# A minibinder against an Asticcacaulis AMP-dependent synthetase/ligase domain-containing protein

Target sequence, possibly a single domain of the protein: MTIVERLNTAIAQAMQSQQVISQFDLTTADYNELRRLAAIGDLTAAGFDTAHVTFRGYPLHHNVVIGTSMAVTSRGAIFLWNALTEKTTPSGGGLRNSRA

Starting binder, 77 residues: MNKAPLAFYKMHKRMAKEAEEKAEEGRLTEKDIEDYRKEFEDFLSKYDFSEREKRMVRKSFKKLEKYVKKLIEEQKA

Here is the predicted structure of the unmutated complex.
């Protein structure tokens, strides 16, 4: 998926979850790719406002330490990838390992 | 609500800030990496992440480990 598709997916997911995105934290790779698309006039990047550093009105922050880009909300956070329903394996609910 | 991703974001950000502060004071060590790793693994056991989500948070934690190792190398003299 392109960075623009991932941003739009996160916005849609936030809307479905009734969350308000306060900002995006982007990895260096994702931030640079969004800037590259805007610089070449790619229409998929039309939502990126380079002057205010926003995507569709949401602030963009370049986070040099994070390994995956995220949308941060007042009540949660959303990974910028195919994370919408990826719960398929032996995870077991986490709370079981309270003594670990 | 997606409490697990926010909890990870906050933990990761705190670890990065703490490591930077310790490095500035010359107090950052490999022990800190071990402590962060243990705290991260305990965090993973408490939250219900999908396998794909686990891969992403592990990737982010590995990047933090590399960052902390870099800070240790920069503080040594």
């Amino acid at each position: 998926m392109t960075i623009v598709e991932r941003l739009n997916t996160a916005i849609a997911q936030a809307m479905q979850s009734q969350q308000v995105i306060s900002q995006f934290d982007l990895t260096t790779a994702d931030y640079n790719e969004l800037r590259r698309l805007a610089a070449i006039g790619d229409l998929t990047a039309a939502g990126f406002d380079t002057a205010h550093v926003t995507f569709r009105g949401y602030p963009l922050h370049h986070n040099v330490v994070i390994g995956t880009s995220m949308a941060v909300t007042s009540r949660g956070a959303i990974f910028l990838w195919n994370a919408l329903t990826e719960k398929t394996t032996p995870s077991g609910g986490g709370l079981r390992n309270s003594r670990a | 609500m997606n409490k697990a991703p926010l909890a990870f974001y906050k933990m990761h950000k705190r670890m990065a800030k703490e490591a930077e502060e310790k490095a500035e004071e010359g107090r950052l060590t490999e022990k800190d990496i071990e402590d962060y790793r243990k705290e991260f693994e305990d965090f993973l056991s408490k939250y219900d992440f999908s396998e794909r989500e686990k891969r992403m948070v592990r990737k982010s934690f590995k990047k933090l480990e590399k960052y902390v190792k870099k800070l240790i190398e920069e503080q040594k003299a």

The site comprised target strands carrying Asp25, Met70, Val72, Ala77 and Phe79, together with loop residues including Val65 to Thr68, Gly76 and Trp81. The binder met it with helices 1 and 3. All structures and outcomes here were computed, and none was measured. Each mutant was built on the running best, initially the starting binder. Residues belong to the binder unless identified as the target's.

## The faces of helices 1 and 3

Phe8Trp enlarged a helix 1 residue that had no consistent contact with the target. Per the model, binding moved upward, and the mutation was kept. The pose shifted, Trp8 grazed target Met70 and Phe79, Leu6 reached target Ala77, and His12 hydrogen-bonded to target Asn63, while helix 3 lost some loop contacts. Since the indole touched so lightly, the reseating may have mattered as much as the ring itself.

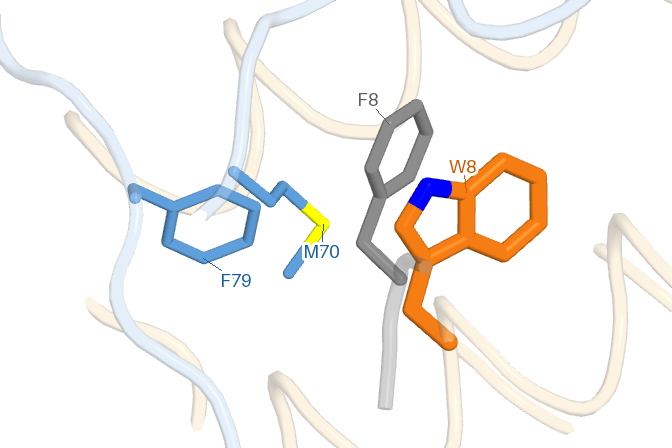
Phe8Trp, with the old side chain in gray, the new one in orange, and target Met70 and Phe79 in blue. The close-ups each come from a single predicted structure, whose polar contacts are dashed; some don't hold up in repeat predictions, and the text doesn't count them.

Leu6Val+Tyr9Leu+Arg55Gln involved both helices. Leu6 had rested on target Gly76 and Ala77, and Arg55 had no regular partner. Tyr9 had hydrogen-bonded to target Gln23 and Asp25 while lying against target Ile66, Met70 and Val72. Predicted affinity sank far below the running best, and no reliable pose emerged. Leucine cannot replace tyrosine's hydroxyl bonds, which made Tyr9Leu a plausible cause, though it was not tested alone.

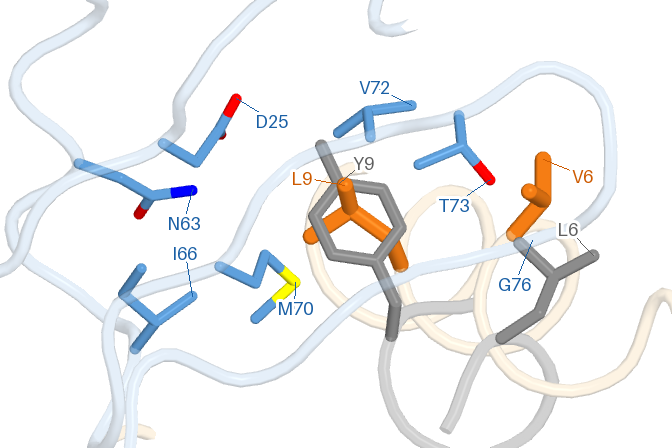
Tyr9Leu and Leu6Val, with target Asp25, Ile66, Met70, Val72 and Gly76.

Leu64Ala trimmed a helix 3 side chain that only brushed target Val65. It appeared to impair modelled binding severely. The binder could no longer be placed with confidence. So faint a contact did not explain the loss; the leucine may also have braced the binder's helices against each other.

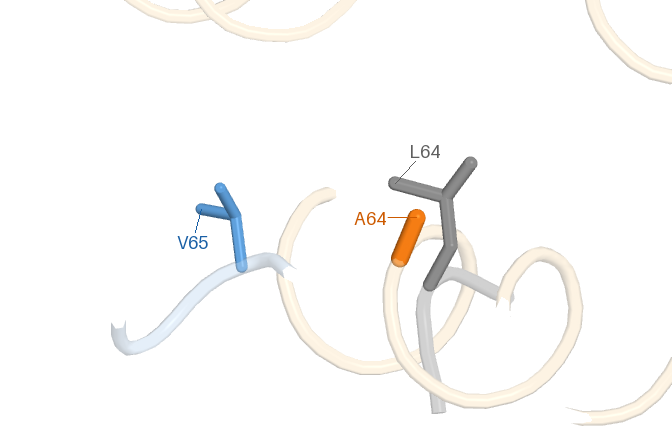
Leu64Ala beside target Val65.

Glu53Pro replaced a helix 3 residue lying against target Phe79 and Trp81. This mutant was predicted to bind more loosely. Pro53 retained only target Trp81, and Arg52 lost its contact with that ring. Proline is shorter and lacks a backbone amide hydrogen, so it probably reduced coverage of the aromatic patch and may have disturbed the helix.

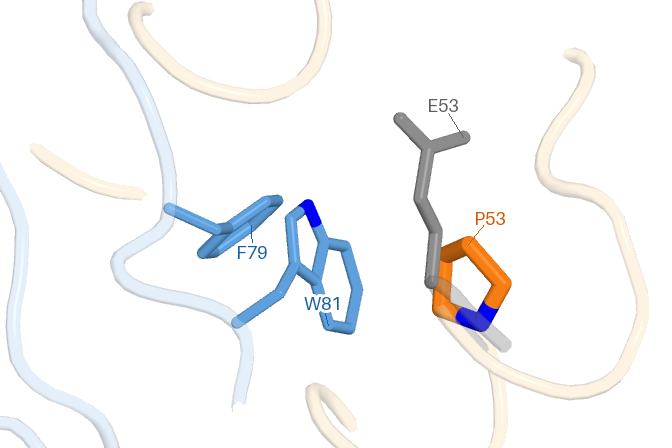
Glu53Pro with target Phe79 and Trp81.

Lys59Thr+Ser60Met+Lys63Trp altered the middle of helix 3, where Ser60 and Lys63 had met target Gly67 and Lys59 had made no lasting contact. Computed engagement of the target waned sharply. There was no dependable pose to inspect. Methionine and tryptophan may have crowded the target loop, but the mutations' effects could not be separated.

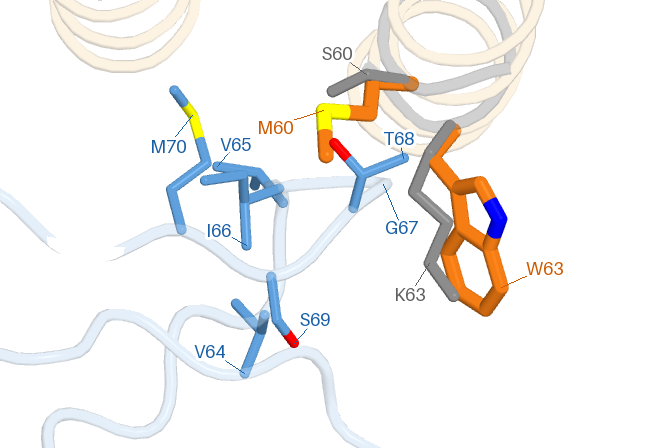
Ser60Met and Lys63Trp laid onto the earlier pose, alongside target Val64 to Met70.

## The start of helix 1 and the Val65 loop of the target

Pro5Val changed a helix 1 residue seated on target Ala77 and Phe79. Modelled binding moved upward, and this mutant became the running best. Val5 kept the same partners, but the pose shifted and Met1 reached target Ala14, Gln19 and Thr73. Tyr9 and His12 left target Ile66, and His12 lost its bond to target Asn63. A compact, branched hydrophobe probably suited this patch while letting the N-terminus settle differently.

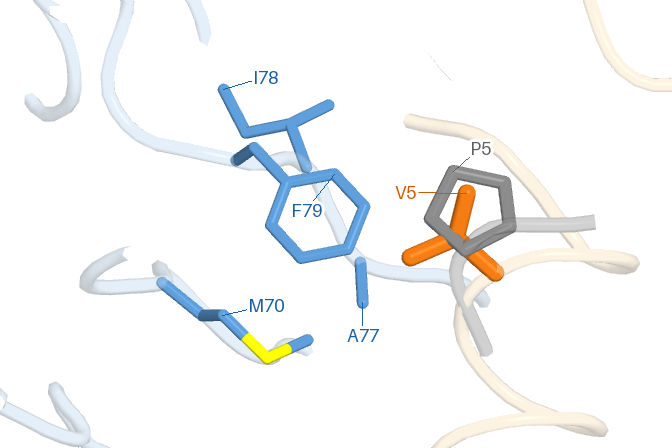
Pro5Val with target Met70, Ala77, Ile78 and Phe79.

Val5Trp put an indole where valine had touched target Ala77 and Phe79. Expected affinity fell far below the running best. The model found no convincing placement, suggesting that the space against this strand could hold proline or valine but not a large fused ring.

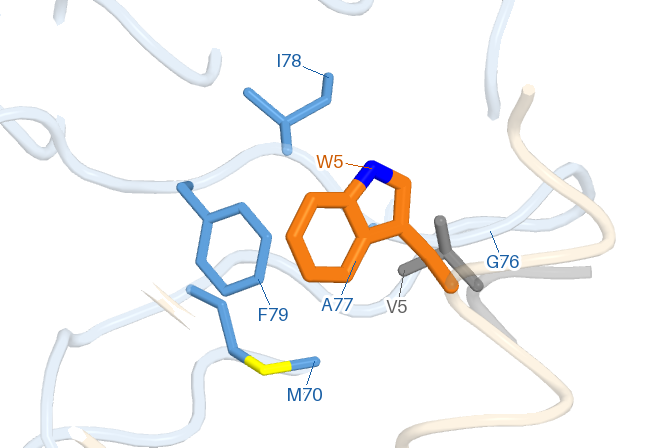
Val5Trp with target Met70 and Gly76 to Phe79.

Lys63Arg kept the charge of a helix 3 residue that lay along target Val65, Ile66 and Gly67. In the prediction, it appeared to impair binding. Arg63 lost target Gly67, and Met1 lost target Ala14, Thr73 and Gly76, although Ala16 gained target Val65. The broad guanidinium group may have been a poorer match for this nonpolar stretch.

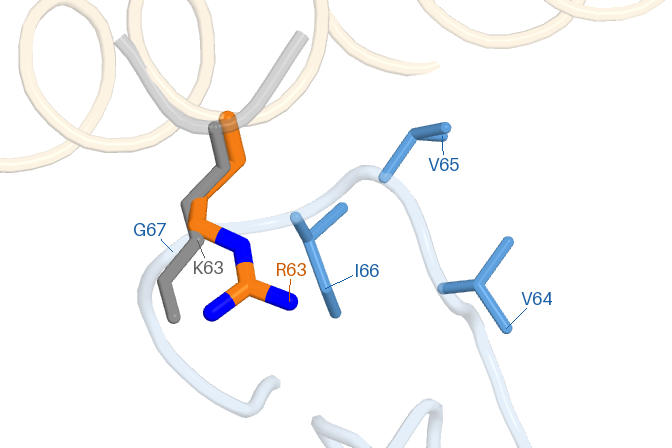
Lys63Arg alongside target Val64 to Gly67.

Leu6Phe introduced a ring where leucine had met target Arg75, Gly76 and Ala77. The mutant was computed to bind more loosely. Phe6 kept all those partners, and Met1 lost target Ala14. The contacts explained little; perhaps the rigid ring fitted this turn less comfortably.

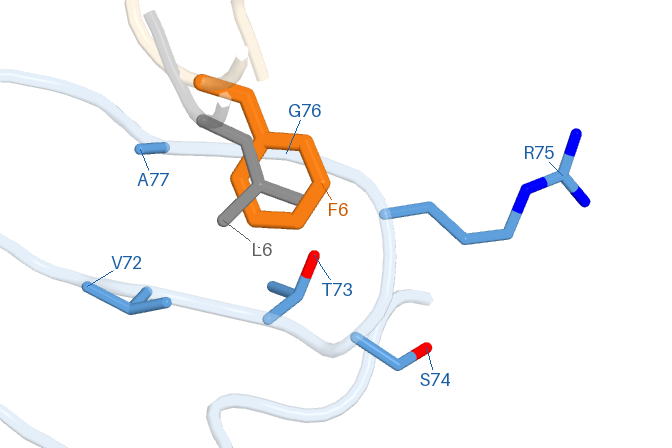
Leu6Phe alongside target Val72 to Ala77.

Ala16Gly removed a helix 1 methyl group that skimmed target Val65. Predicted engagement waned greatly. Gly16 made no persistent contact, and the distant Met1 came away from target Ala14, Thr73 and Ala77. Glycine favors helices much less than alanine does, so a loosened helix 1 seemed a likelier cause than the small lost contact.

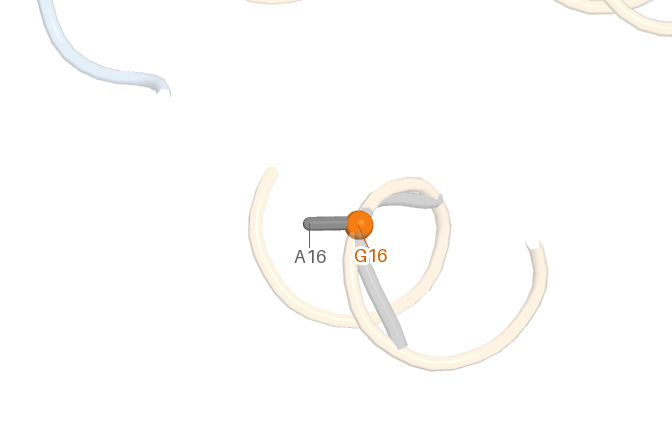
Ala16Gly, with the old binder laid onto the new pose and no target residue near enough to draw.

## The N-terminus together with the helix faces

Met1Asp+Leu6Pro+Met56Trp spanned the interface. Met1 had lain among target Ala14, Gln19, Thr73 and Gly76 to Ile78, Leu6 against target Arg75 to Ala77, and Met56 against target Thr68 and Phe79. Per the model, binding moved steeply downward. In a shifted pose, Asp1 grazed target Arg75, Pro6 kept only target Gly76, and Trp56 met target Phe79 and Trp81. Asn2 lost its backbone hydrogen bond with target Ala77, and Val57 left target Phe79. Proline may have distorted helix 1, though its effect was not isolated.

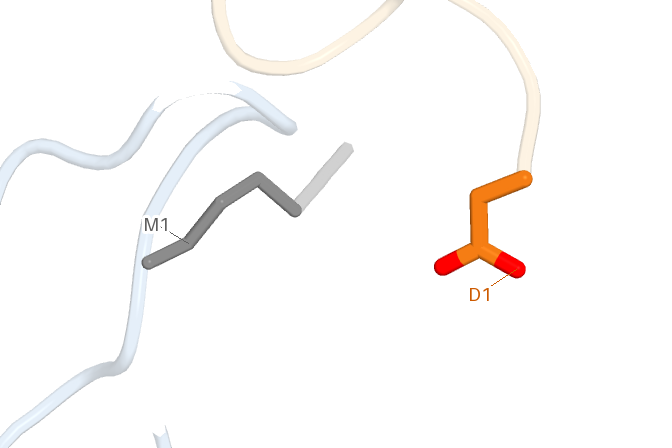
Met1Asp, with the old binder laid onto the new pose and no target residue within drawing range.

Met1Gln+Leu6Phe+Ser60Gly changed the same Met1 and Leu6, plus a serine that touched target Ile66 and hydrogen-bonded to the backbone of target Gly67. Computed affinity dropped far below the running best. The pose moved, leaving Gln1 without a stable partner and Gly60 just brushing target Val65 and Gly67. Phe6 met target Val72, Gly76 and Ala77, and Asn2 bonded to target Gln19. Leu6Phe had been unfavorable alone, and losing the serine hydroxyl plausibly added to the cost.

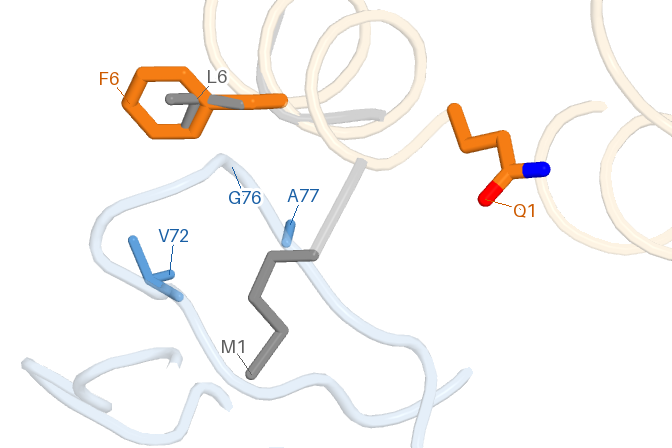
Met1Gln and Leu6Phe with target Val72, Gly76 and Ala77, the old binder laid onto the new pose.

Met1Phe+His12Ser+Arg55Met again replaced the terminal methionine. His12 had leaned on target Val65 and hydrogen-bonded to its backbone, while Arg55 had lightly touched target Arg99. The combination appeared to impair predicted binding severely. No trustworthy pose resulted. Serine was probably too short to take over the histidine's role, but the other mutations may have contributed.

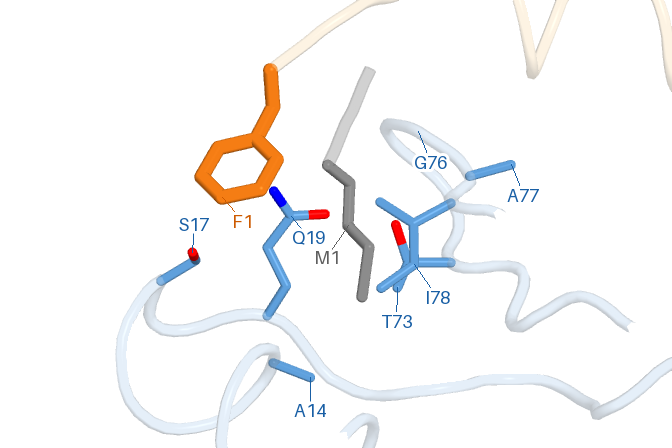
Met1Phe laid onto the earlier pose, near target Ala14, Gln19, Thr73 and Ile78.

## Side chains flanking target Val65

Lys63Ile removed the charge from the residue lying along target Val65, Ile66 and Gly67. The mutant was predicted to bind more tightly and was carried forward. Ile63 touched only target Val65, while Glu53 gained target Phe79 and Met56 gained target Gly67. Taken with the arginine result, this suggested that a compact hydrophobe matched the target valine better than a long cation, even with a smaller footprint.

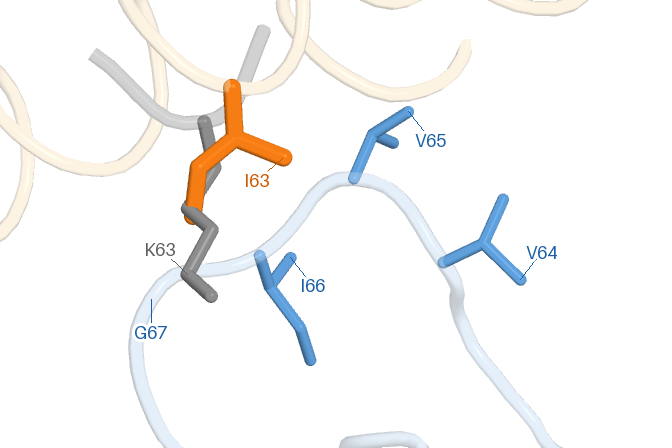
Lys63Ile alongside target Val64 to Gly67.

His12Phe exchanged the imidazole that rested on target Val65, and bonded to its backbone, for a benzene ring. Modelled engagement waned drastically. The binder's position became uncertain. Phenylalanine is aromatic but has no side-chain donor or acceptor, which pointed to the hydrogen bond as important.

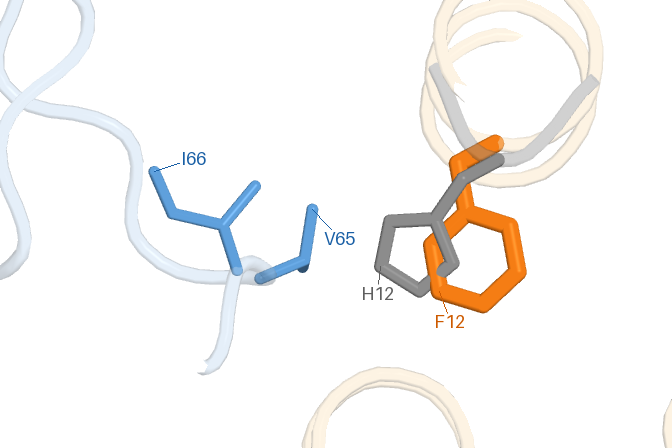
His12Phe with target Val65 and Ile66.

His12Gln placed an amide at that same contact with target Val65. Per the model, binding moved far downward. Gln12 only skimmed target Asn63, Val65 and Ile66, without the backbone bond. Ala16 gained target Val65, but Met1 lost target Ala14, Gln19 and Thr73. Polarity alone seemed insufficient: histidine probably supplied both a flat packing surface and a well-aimed hydrogen bond.

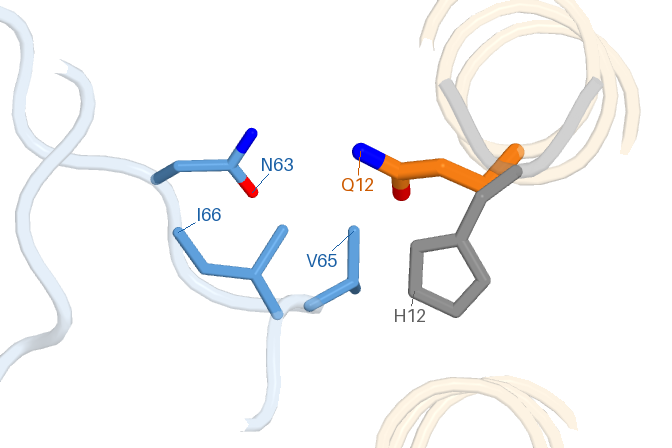
His12Gln with target Asn63, Val65 and Ile66.

## The N-terminal backbone contact and helix 3

Met1Ser+Asn2Gln+Met56Ala changed the N-terminus and helix 3. Met1 had touched target Ala14, Gln19, Thr73, Gly76 and Ile78, and Asn2 had shared a backbone hydrogen bond with target Ala77. Met56 had covered target Gly67, Thr68, Phe79 and Trp81. Predicted affinity rose above the running best, and all three mutations were kept.

Ser1 had no regular partner, and Leu6 left target Arg75. Gln2 preserved the backbone bond and added packing against target Gly76 and Ile78, while Ala56 still met target Phe79 and Trp81. Glutamine may have taken over part of Met1's role, and alanine may have eased the fit over the rings, but no single mutation could be credited.

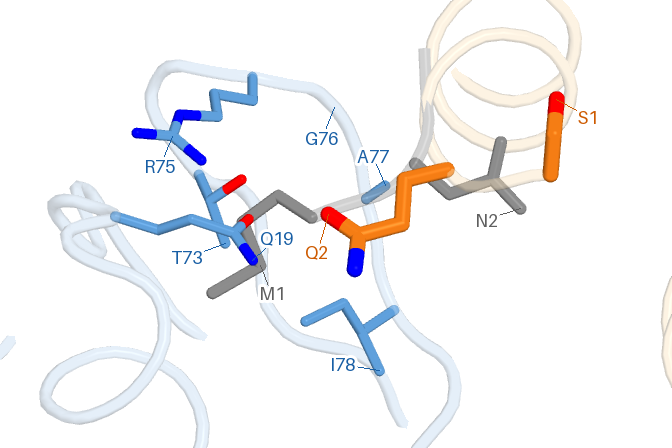
Asn2Gln and Met1Ser with target Gln19, Thr73 and Arg75 to Ile78, the old binder laid onto the new pose.

Tyr67Ile replaced a helix 3 ring lying over target Val64 and Val65. It appeared to have essentially no effect on computed binding, so Tyr67 stayed. Ile67 kept target Val65, which Ala16 gained and Leu64 lost, while Gln2 bonded to target Thr73 and met target Arg75. These changes may have balanced, with either side chain able to cover the valine.

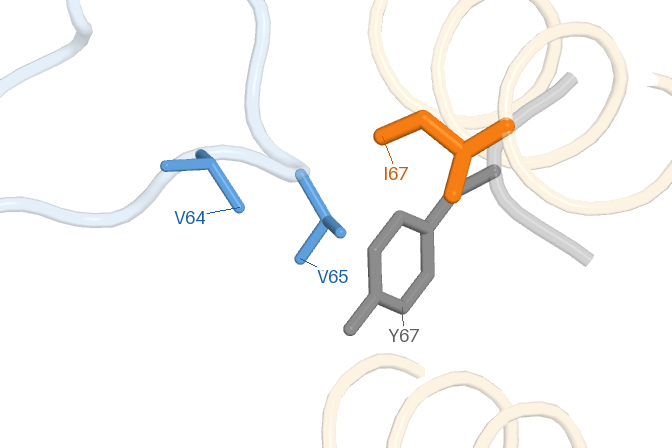
Tyr67Ile with target Val64 and Val65.

Ser60Gln lengthened the residue that touched target Ile66 and bonded to the backbone of target Gly67. The mutant was predicted to bind far more loosely. Yet Gln60 hydrogen-bonded to target Gly67 and Thr68 and reached target Phe79, while Ala16 and Ile63 gained loop contacts. Lys59 lost both its packing and its hydrogen bond at target Gly67. The contacts did not readily explain so large a drop; a longer side chain may have hindered the close approach of helix 3.

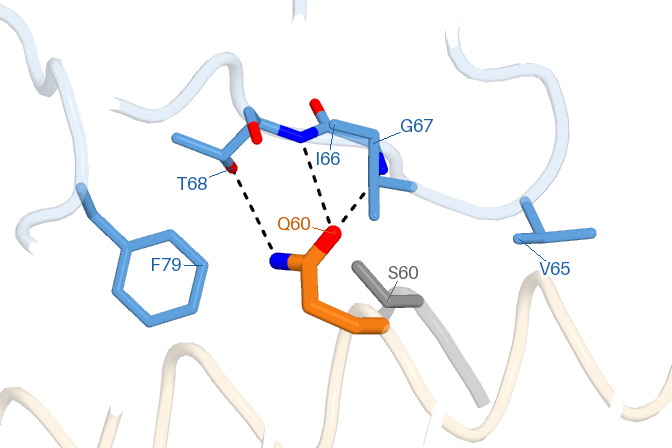
Ser60Gln with target Val65 to Thr68 and Phe79.

## The whole interface

The overall best was Met1Ser+Asn2Gln+Pro5Val+Phe8Trp+Met56Ala+Lys63Ile. Its predicted binding was far better than the starting binder's, and its interface was modelled with confidence.

Final sequence: SQKAVLAWYKMHKRMAKEAEEKAEEGRLTEKDIEDYRKEFEDFLSKYDFSEREKRAVRKSFKILEKYVKKLIEEQKA

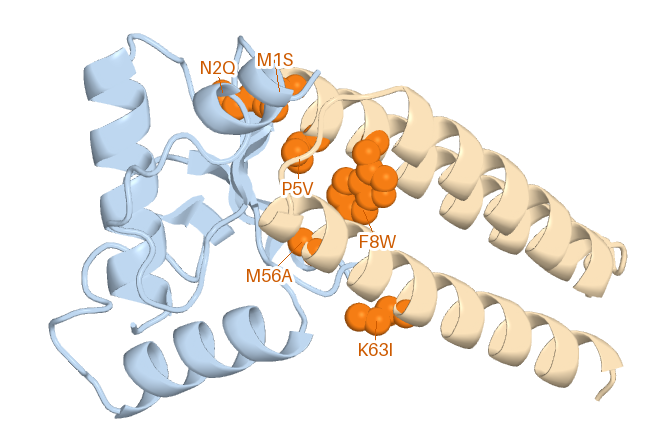
The final complex, with the target in pale blue, the binder in pale orange, and side chains that differ from the start as orange spheres.

Along helix 1, the predictions favored fitted hydrophobes around precisely placed hydrogen bonds. Valine suited position 5 against target Ala77 and Phe79, leucine position 6 against target Gly76 and Ala77, and tryptophan position 8 over target Met70 and Phe79. Position 12 called for histidine, bonded to the backbone of target Val65. Tyr9, bonded to target Gln23 and Asp25, and Gln2, paired with the backbone of target Ala77, also looked worth keeping, though that evidence came from combined mutations.

Along helix 3, the predictions favored a small hydrogen-bonding serine at position 60 beside target Gly67, with Ile63, Leu64 and either tyrosine or isoleucine at position 67 surrounding target Val65. Arg52, Glu53, Ala56 and Val57 covered the target's aromatic patch at Phe79 and Trp81.

The predictions disfavored aromatic bulk at positions 5 and 6, a long cation at 63, a shortened side chain at 64, and new glycines or prolines within the helices. Extra contacts were an unreliable guide: Gln60 added hydrogen bonds and fared far worse, whereas the best design gave up Met1's contacts entirely.